# A helical minibinder for a DUF3277 family protein

The target was a protein of the DUF3277 family, or possibly a single domain of one. The site on it was a surface of β-strands and neighbouring loops, bordered by a helix carrying charged side chains.

Target sequence: MGKIKTYNPKEVTVAFGNHIVTGYADDSFITIDPNGDGVTKKVGCDGEIVRSISPDDTYIVKITVLQTSDTNSFLQERFAEDRQTGNGMFPILIKDLKGGMVFSTDAAWPIKPASRGFGKESTNREWELHTGSGNLTE

The starting design was a 66-residue minibinder that met this site with two helices.

Starting sequence: SLSPEERRRRFRRRLRRLKQRIRNFREFAELYERLRREGDPAAEELAKRLKKMARRIRREYEELLQ

Backbone model:
Amino acid sequence: MGKIKTYNPKEVTVAFGNHIVTGYADDSFITIDPNGDGVTKKVGCDGEIVRSISPDDTYIVKITVLQTSDTNSFLQERFAEDRQTGNGMFPILIKDLKGGMVFSTDAAWPIKPASRGFGKESTNREWELHTGSGNLTE
Amino acid sequence: SLSPEERRRRFRRRLRRLKQRIRNFREFAELYERLRREGDPAAEELAKRLKKMARRIRREYEELLQ
Repeated sequence: MGKIKTYNPKEVTVAFGNHIVTGYADDSFITIDPNGDGVTKKVGCDGEIVRSISPDDTYIVKITVLQTSDTNSFLQERFAEDRQTGNGMFPILIKDLKGGMVFSTDAAWPIKPASRGFGKESTNREWELHTGSGNLTE
Repeated sequence: SLSPEERRRRFRRRLRRLKQRIRNFREFAELYERLRREGDPAAEELAKRLKKMARRIRREYEELLQ
């Protein structure tokens, strides 16, 4: 239930608002992680496993792109706008081209400026996004 | 009970949130039009999402007008 989902960006379409993410680093991954604890917080009310579902359906999405990717400009501008006005959120859609997976959320935002890779990976930029309520279907 | 100032702050927060949801809807609507013209199958999933977003916007707008 709390498993990390990792997808090859060559096999998915990723949209941040009206922007299609491009310029993925070689061998980079997209990860979509549930944000929050699973079962343990609901045990006291438990009549069945259904009560074990976390009320927190938010997610953490991580992507790695090349420093030349236009996605860096998009995310940096939204991060700065969010800090200035609180109005930099954007929706996300991630769809697997082959496997039928779909992730979507109405609202997501970068939580910090991109991290740099080291060595040969120094041209990579890693972004960590948090989301509001999301839906992951496979 | 909320003071008049607290009620005004709550209203402004809700209005700002609603404006953000409308902006997000418009961004996805723009993407939907592009993907639909290109025949991209992701357009169908985007259409489903847009319907959900529109319902939430309408609900929140109605709550704001109470």

Binder helix 1 ran past the target loops around Gly17 and Pro91 and reached target Arg78 and Glu81. Helix 2 lay across the strands bearing target Leu93, Lys95, Val102 and Ser104. Each variant made one substitution in the incumbent, the best design up to that point, and was compared with it. Every structure and binding effect described here is a computed estimate, plausible but never measured.

## Helix 1 and the loops near target Pro91

With valine in place of binder Asn24, the variant was expected to be a much weaker binder. The asparagine had rested against target Phe90 and Pro91 and formed a hydrogen bond with the backbone of Asp106. No reliable bound structure emerged for valine, so the cause was uncertain. Its short side chain, branched right beside the backbone, may have suited neither the helix nor this space.

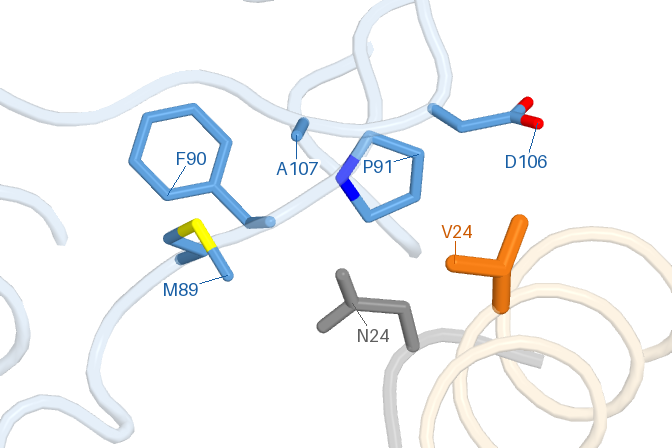
Valine in place of binder Asn24 near target Phe90, Pro91 and Asp106, with the old side chain gray, the new one orange and target residues blue. Each close-up shows one of several predicted models, with close polar atoms joined by dashes; the discussion ignores those that don't recur across predictions.

Glutamate in place of binder Gln20 gave what was expected to be a weaker binder, and the starting design stayed. Glutamine had touched target Asn87 and Met89 and hydrogen-bonded to the Met89 backbone. Glutamate kept Asn87 but left Met89, bonding to the Gly88 backbone instead. The two side chains are nearly alike in shape, which suggested that negative charge was unwelcome beside this loop.

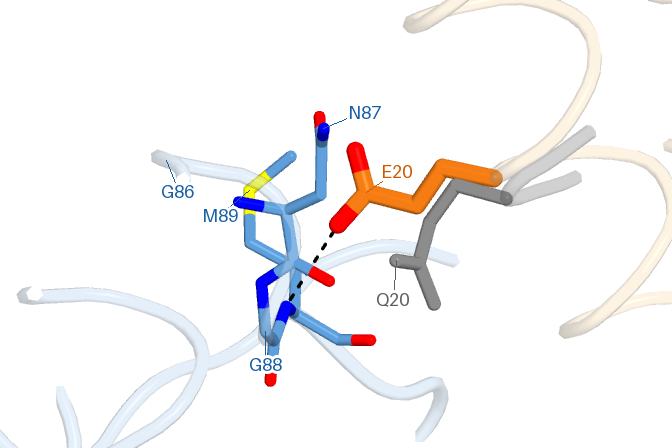
Glutamate in place of binder Gln20, with target Asn87, Gly88 and Met89.

Leucine in place of binder Asn24 left the expected binding about the same and was not adopted. It gave up the hydrogen bond to target Asp106, but kept Phe90 and Pro91 and added Met89, while binder Gln20 and Arg23 rearranged their loop contacts. Extra nonpolar contact may have offset the missing bond. Since leucine managed without that bond, valine's problem was more likely one of shape.

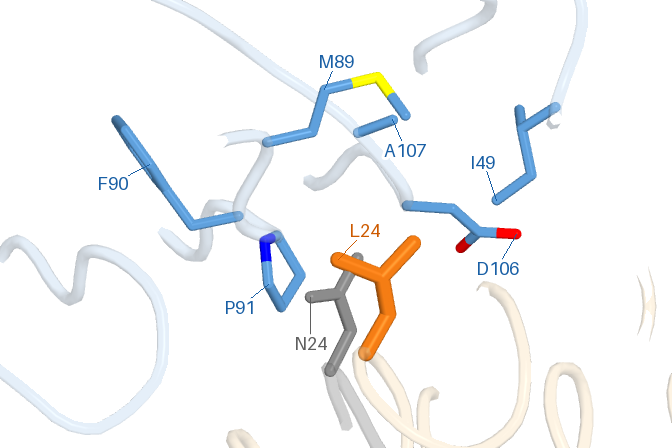
Leucine in place of binder Asn24, with target Met89, Phe90, Pro91 and Asp106.

A weaker binder was expected from tyrosine in place of binder Phe28. The phenylalanine ring had nestled among target Gly17, Pro91, Ile92 and Leu93. Tyrosine hydrogen-bonded to the backbones of Ile92 and Thr105, but kept close packing only with Pro91. Helix 2 also changed partners, with binder Leu46 leaving target Leu93 and binder Asp40 gaining a salt bridge to target Lys95. Accommodating the hydroxyl apparently cost more nonpolar fit than the new bonds repaid.

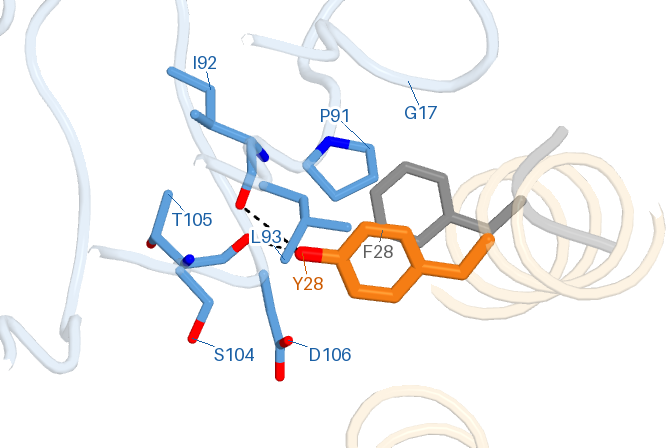
Tyrosine in place of binder Phe28, with target Gly17, Pro91, Ile92, Leu93 and Thr105.

With aspartate in place of binder Glu27, the variant was expected to bind about as well as the incumbent, which was retained. The shorter acid still touched target Gly17 and still made the salt bridge to Arg78. In this background, keeping the charge seemed to be enough.

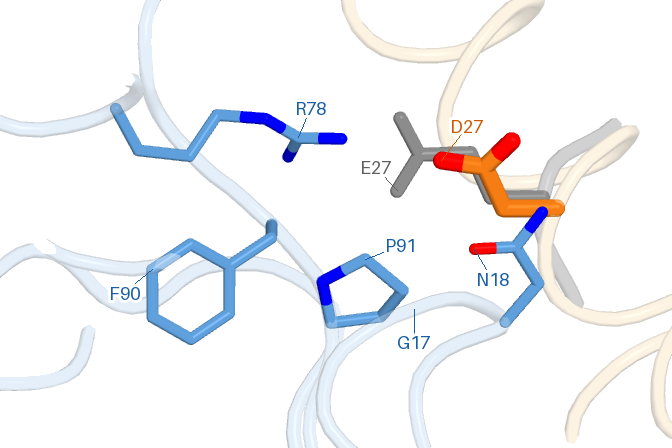
Aspartate in place of binder Glu27, with target Gly17, Asn18 and Arg78.

## Along helix 1, from target Ile20 to Met89

Phenylalanine in place of binder Leu35 produced a variant expected to be a stronger binder, and it became the incumbent. Leucine had made no consistent contact with the target, whereas the ring reached target Ile20. Binder Gln20 and Arg49 also gained hydrogen bonds to the backbones of target Gly88 and Ser104, respectively. The larger side chain probably bridged a gap to a nonpolar surface, helping to seat the whole binder.

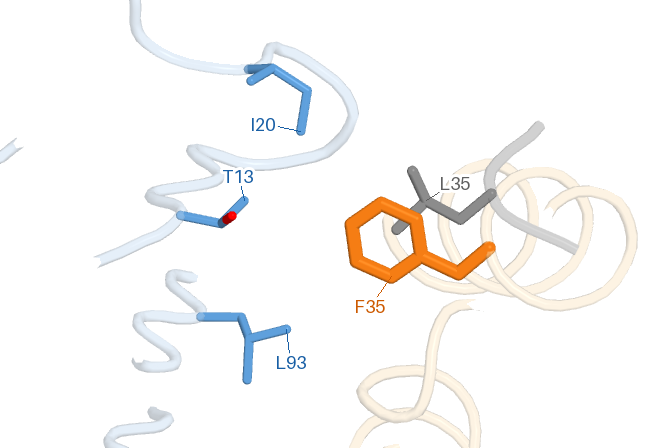
Phenylalanine in place of binder Leu35, with target Thr13, Ile20 and Leu93.

The variant with arginine in place of binder Phe28 was expected to be a far weaker binder. Where the ring had fitted against target Gly17, Pro91, Ile92 and Leu93, there was now no trustworthy arrangement of the complex to inspect. A flexible, charged side chain would plausibly be costly to bury in that largely nonpolar patch.

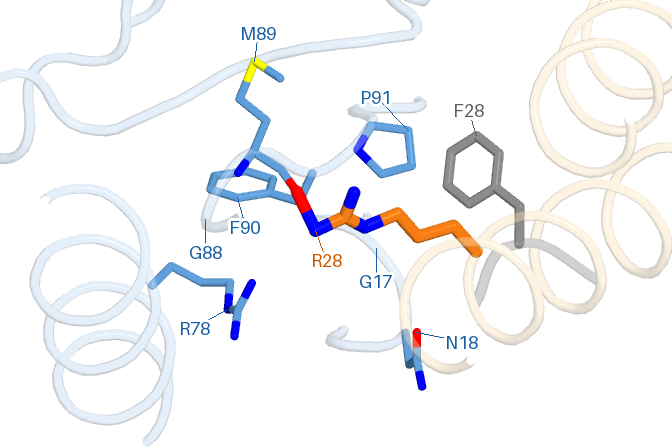
Arginine in place of binder Phe28, with target Gly17, Phe90 and Pro91.

Isoleucine in place of binder Gln20 made little difference to the expected binding, so glutamine stayed. Isoleucine still lay against target Asn87 and Met89, although it could not reproduce the hydrogen bonds to the Gly88 and Met89 backbones. Contacts elsewhere were traded: binder Phe35 gained target Lys95, for instance, while binder Glu45 lost target Val102. The hydrogen bonds at position 20 therefore appeared dispensable.

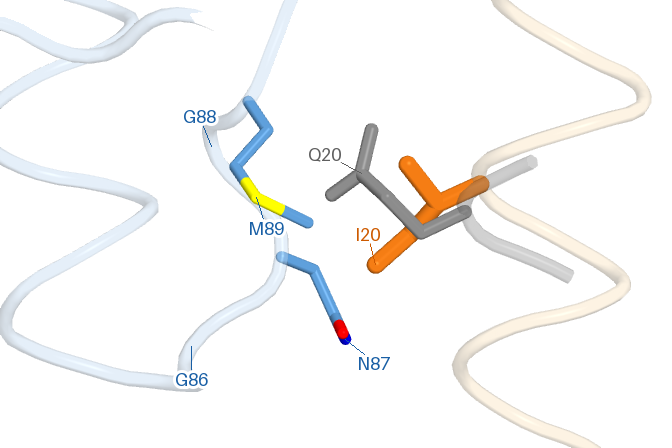
Isoleucine in place of binder Gln20, with target Asn87, Gly88 and Met89.

## Helix 2 beside target Lys95

Valine in place of binder Ala42 was expected to make a stronger binder, and it was carried forward alongside Phe35. Alanine had touched only target Lys95, while valine also reached Thr13. Further along helix 2, binder Glu45 gained contact with target Leu93 and Lys95, and binder Arg49 with target Thr105. A little more bulk probably filled spare room and settled the helix against the strands.

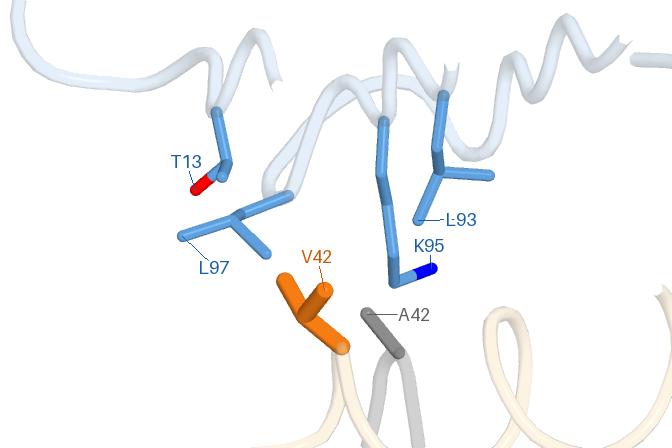
Valine in place of binder Ala42, with target Thr13, Leu93 and Lys95.

## The polar and nonpolar contacts of helix 1

With glutamine in place of binder Glu27, a weaker binder was expected. In the incumbent, the glutamate touched target Gly17 and Asn18 and paired with Arg78; the neutral amide kept only Gly17. Binder Arg23 also lost its salt bridge to target Glu81, though it was no longer close to the like-charged Arg78. The acid may have been organizing this cluster, allowing two arginines to sit near each other.

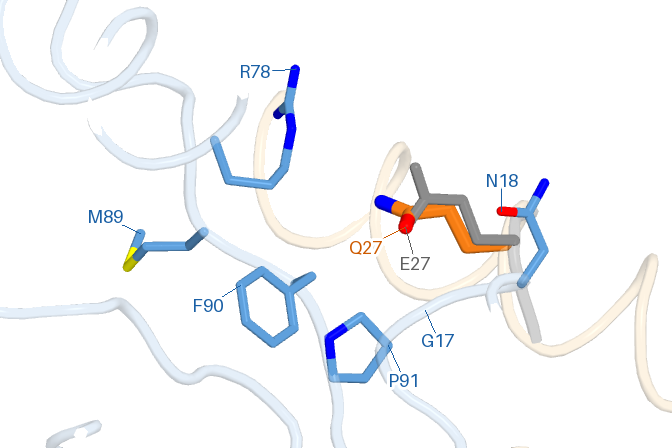
Glutamine in place of binder Glu27, with target Gly17, Asn18 and Arg78.

Glutamine in place of binder Phe35 yielded what was expected to be a much weaker binder. The ring by now covered target Thr13 as well as Ile20, but glutamine only grazed Ile20. The binder shifted on the target, pulling its Asn24 away from target Phe90 and loosening the hold of its Arg49 on target Ser104. This supported the idea that a large nonpolar group here steadied distant contacts.

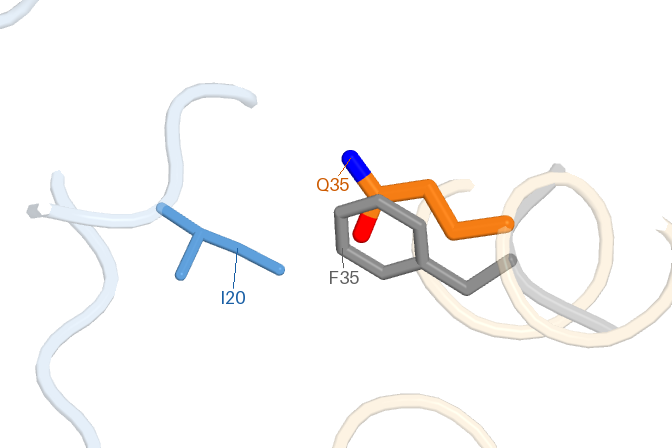
Glutamine in place of binder Phe35 near target Ile20, with the earlier binder superimposed on the variant.

The variant carrying leucine in place of binder Glu27 was expected to be a weaker binder. Leucine preserved the contacts with target Gly17 and Asn18 but could not pair with Arg78. Binder Arg23 lost both its salt bridge to target Glu81 and its hydrogen bond to the Asn87 backbone. As with glutamine, filling the space seemed a poor replacement for the charge.

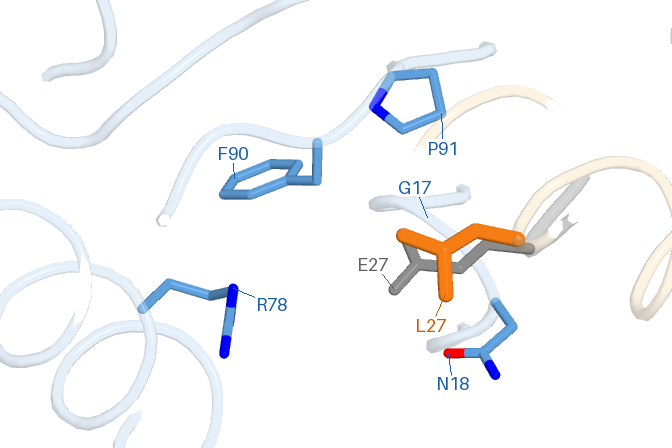
Leucine in place of binder Glu27, with target Gly17, Asn18 and Arg78.

Aspartate in place of binder Glu27, now combined with Phe35 and Val42, was expected to give a weaker binder. It kept target Gly17, Asn18 and the Arg78 salt bridge, but binder Asn24 lost its hydrogen bond to the target Asp106 backbone. The shorter acid may have required a small adjustment that this incumbent tolerated less well. A substitution that looked neutral in one background did not stay so in another.

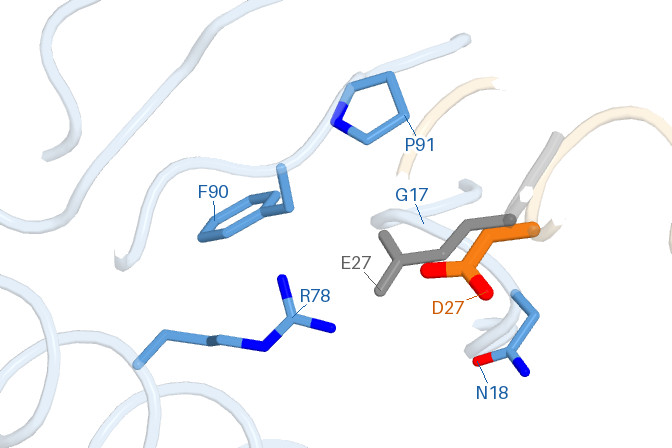
Aspartate in place of binder Glu27, shown with target Gly17, Asn18, Arg78 and Phe90.

A far weaker binder was expected with proline in place of binder Leu31. Leucine had leaned against target Ile20, and the proline variant could not be placed on the target with any certainty. Proline lacks the backbone hydrogen that a helix uses for bonding, so it probably distorted helix 1 between Phe28 and Phe35.

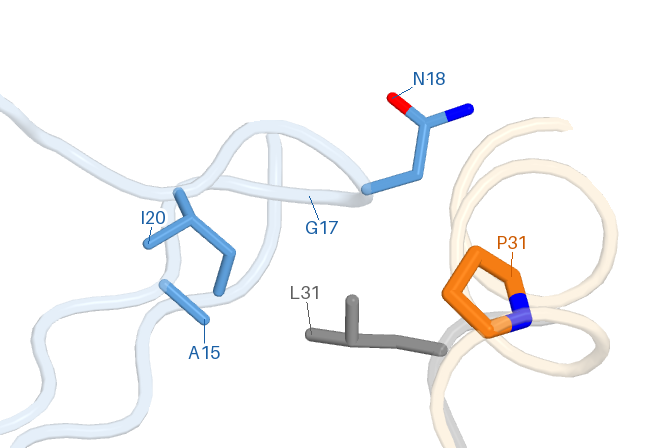
Proline in place of binder Leu31 near target Ala15, Asn18 and Ile20, with the variant superimposed on the earlier design.

Glutamate in place of binder Gln20, made this time in the current incumbent, was expected to be a much weaker binder. It reproduced glutamine's contacts with target Asn87 and Met89 and its hydrogen bonds to the Gly88 and Met89 backbones. Binder Asn24 lost its bond to target Asp106, but that hardly explained so large an effect. Given the tolerance of isoleucine, negative charge was again the likeliest cause.

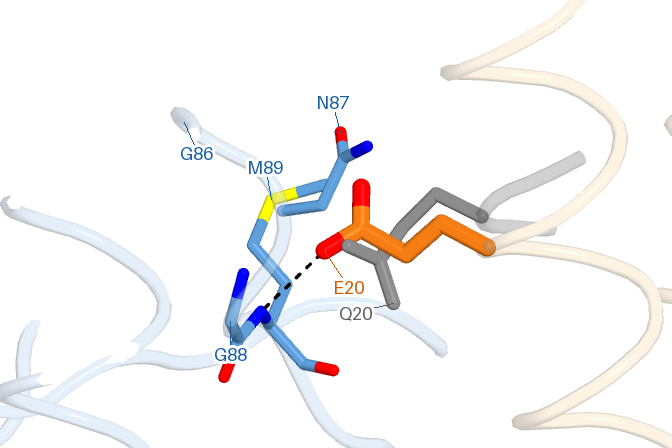
Glutamate in place of binder Gln20, shown with target Gly86, Asn87, Gly88 and Met89.

## Helix 2 on the target strands

Threonine in place of binder Val42 was expected to be neither a stronger nor a weaker binder, and valine remained. Threonine kept target Lys95 but lost Thr13, while binder Arg16 picked up a contact with target Asn87. Because threonine and valine share a small branched shape, size may have mattered more here than strict hydrophobicity or the Thr13 contact itself.

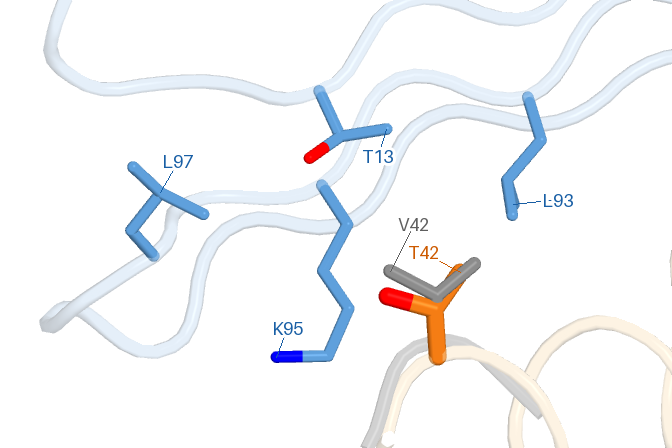
Threonine in place of binder Val42, with target Thr13, Leu93 and Lys95.

With isoleucine in place of binder Glu45, the variant was expected to be a much weaker binder. Isoleucine touched the same target residues: Leu93, Lys95 and Val102. However, binder Arg49 lost its hydrogen bond to the target Ser104 backbone and its contact with Thr105, and binder Met53 left target Pro91. Glutamate may have held Arg49 in position from one helical turn away, or complemented the charge of Lys95, although no salt bridge to that lysine was seen.

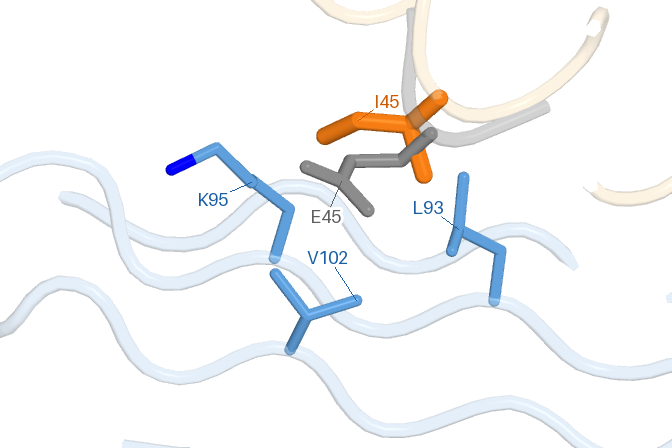
Isoleucine in place of binder Glu45, with target Leu93, Lys95 and Val102.

## What the target asks of a binder

The best design overall carried phenylalanine in place of Leu35 and valine in place of Ala42. It was expected to be a much stronger binder than the starting design, and its interface was predicted with confidence.

Final sequence: SLSPEERRRRFRRRLRRLKQRIRNFREFAELYERFRREGDPVAEELAKRLKKMARRIRREYEELLQ

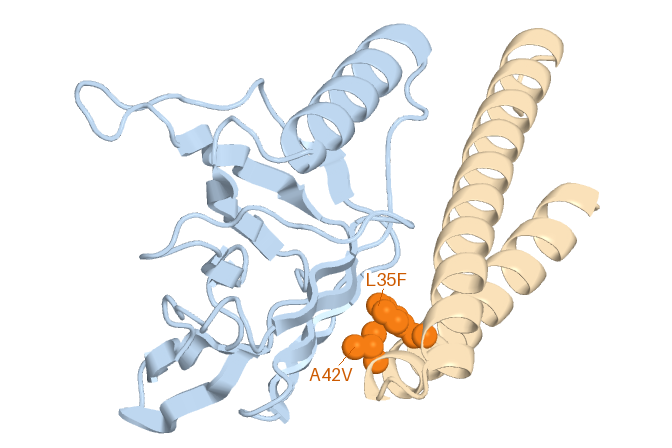
The final complex, with the target pale blue, the binder pale orange and the side chains that differ from the start as orange spheres.

The predictions favored a nonpolar stripe along an unbroken helix 1: binder Phe28 against target Pro91, Ile92 and Leu93, binder Leu31 against target Ile20, and binder Phe35 over target Thr13 and Ile20. At the loop end, they favored an uncharged residue at binder position 20, either glutamine or isoleucine, and asparagine or leucine at 24. Glutamate was preferred at 27, facing target Arg78 next to the salt bridge between binder Arg23 and target Glu81.

On helix 2, they favored a small branched residue, valine or threonine, at position 42 beside target Lys95, and the retention of Glu45. Binder Leu46, Arg49 and Met53 completed the modelled interface from target Leu93 to Asp106, though none was itself varied.

The substitutions to avoid, by these predictions, were added polarity or charge at binder position 28, glutamine at 35, an acid at 20, removal or shortening of the acid at 27, valine at 24, proline at 31 and isoleucine at 45. They favored filling gaps on the strand surface while leaving the existing charges in place.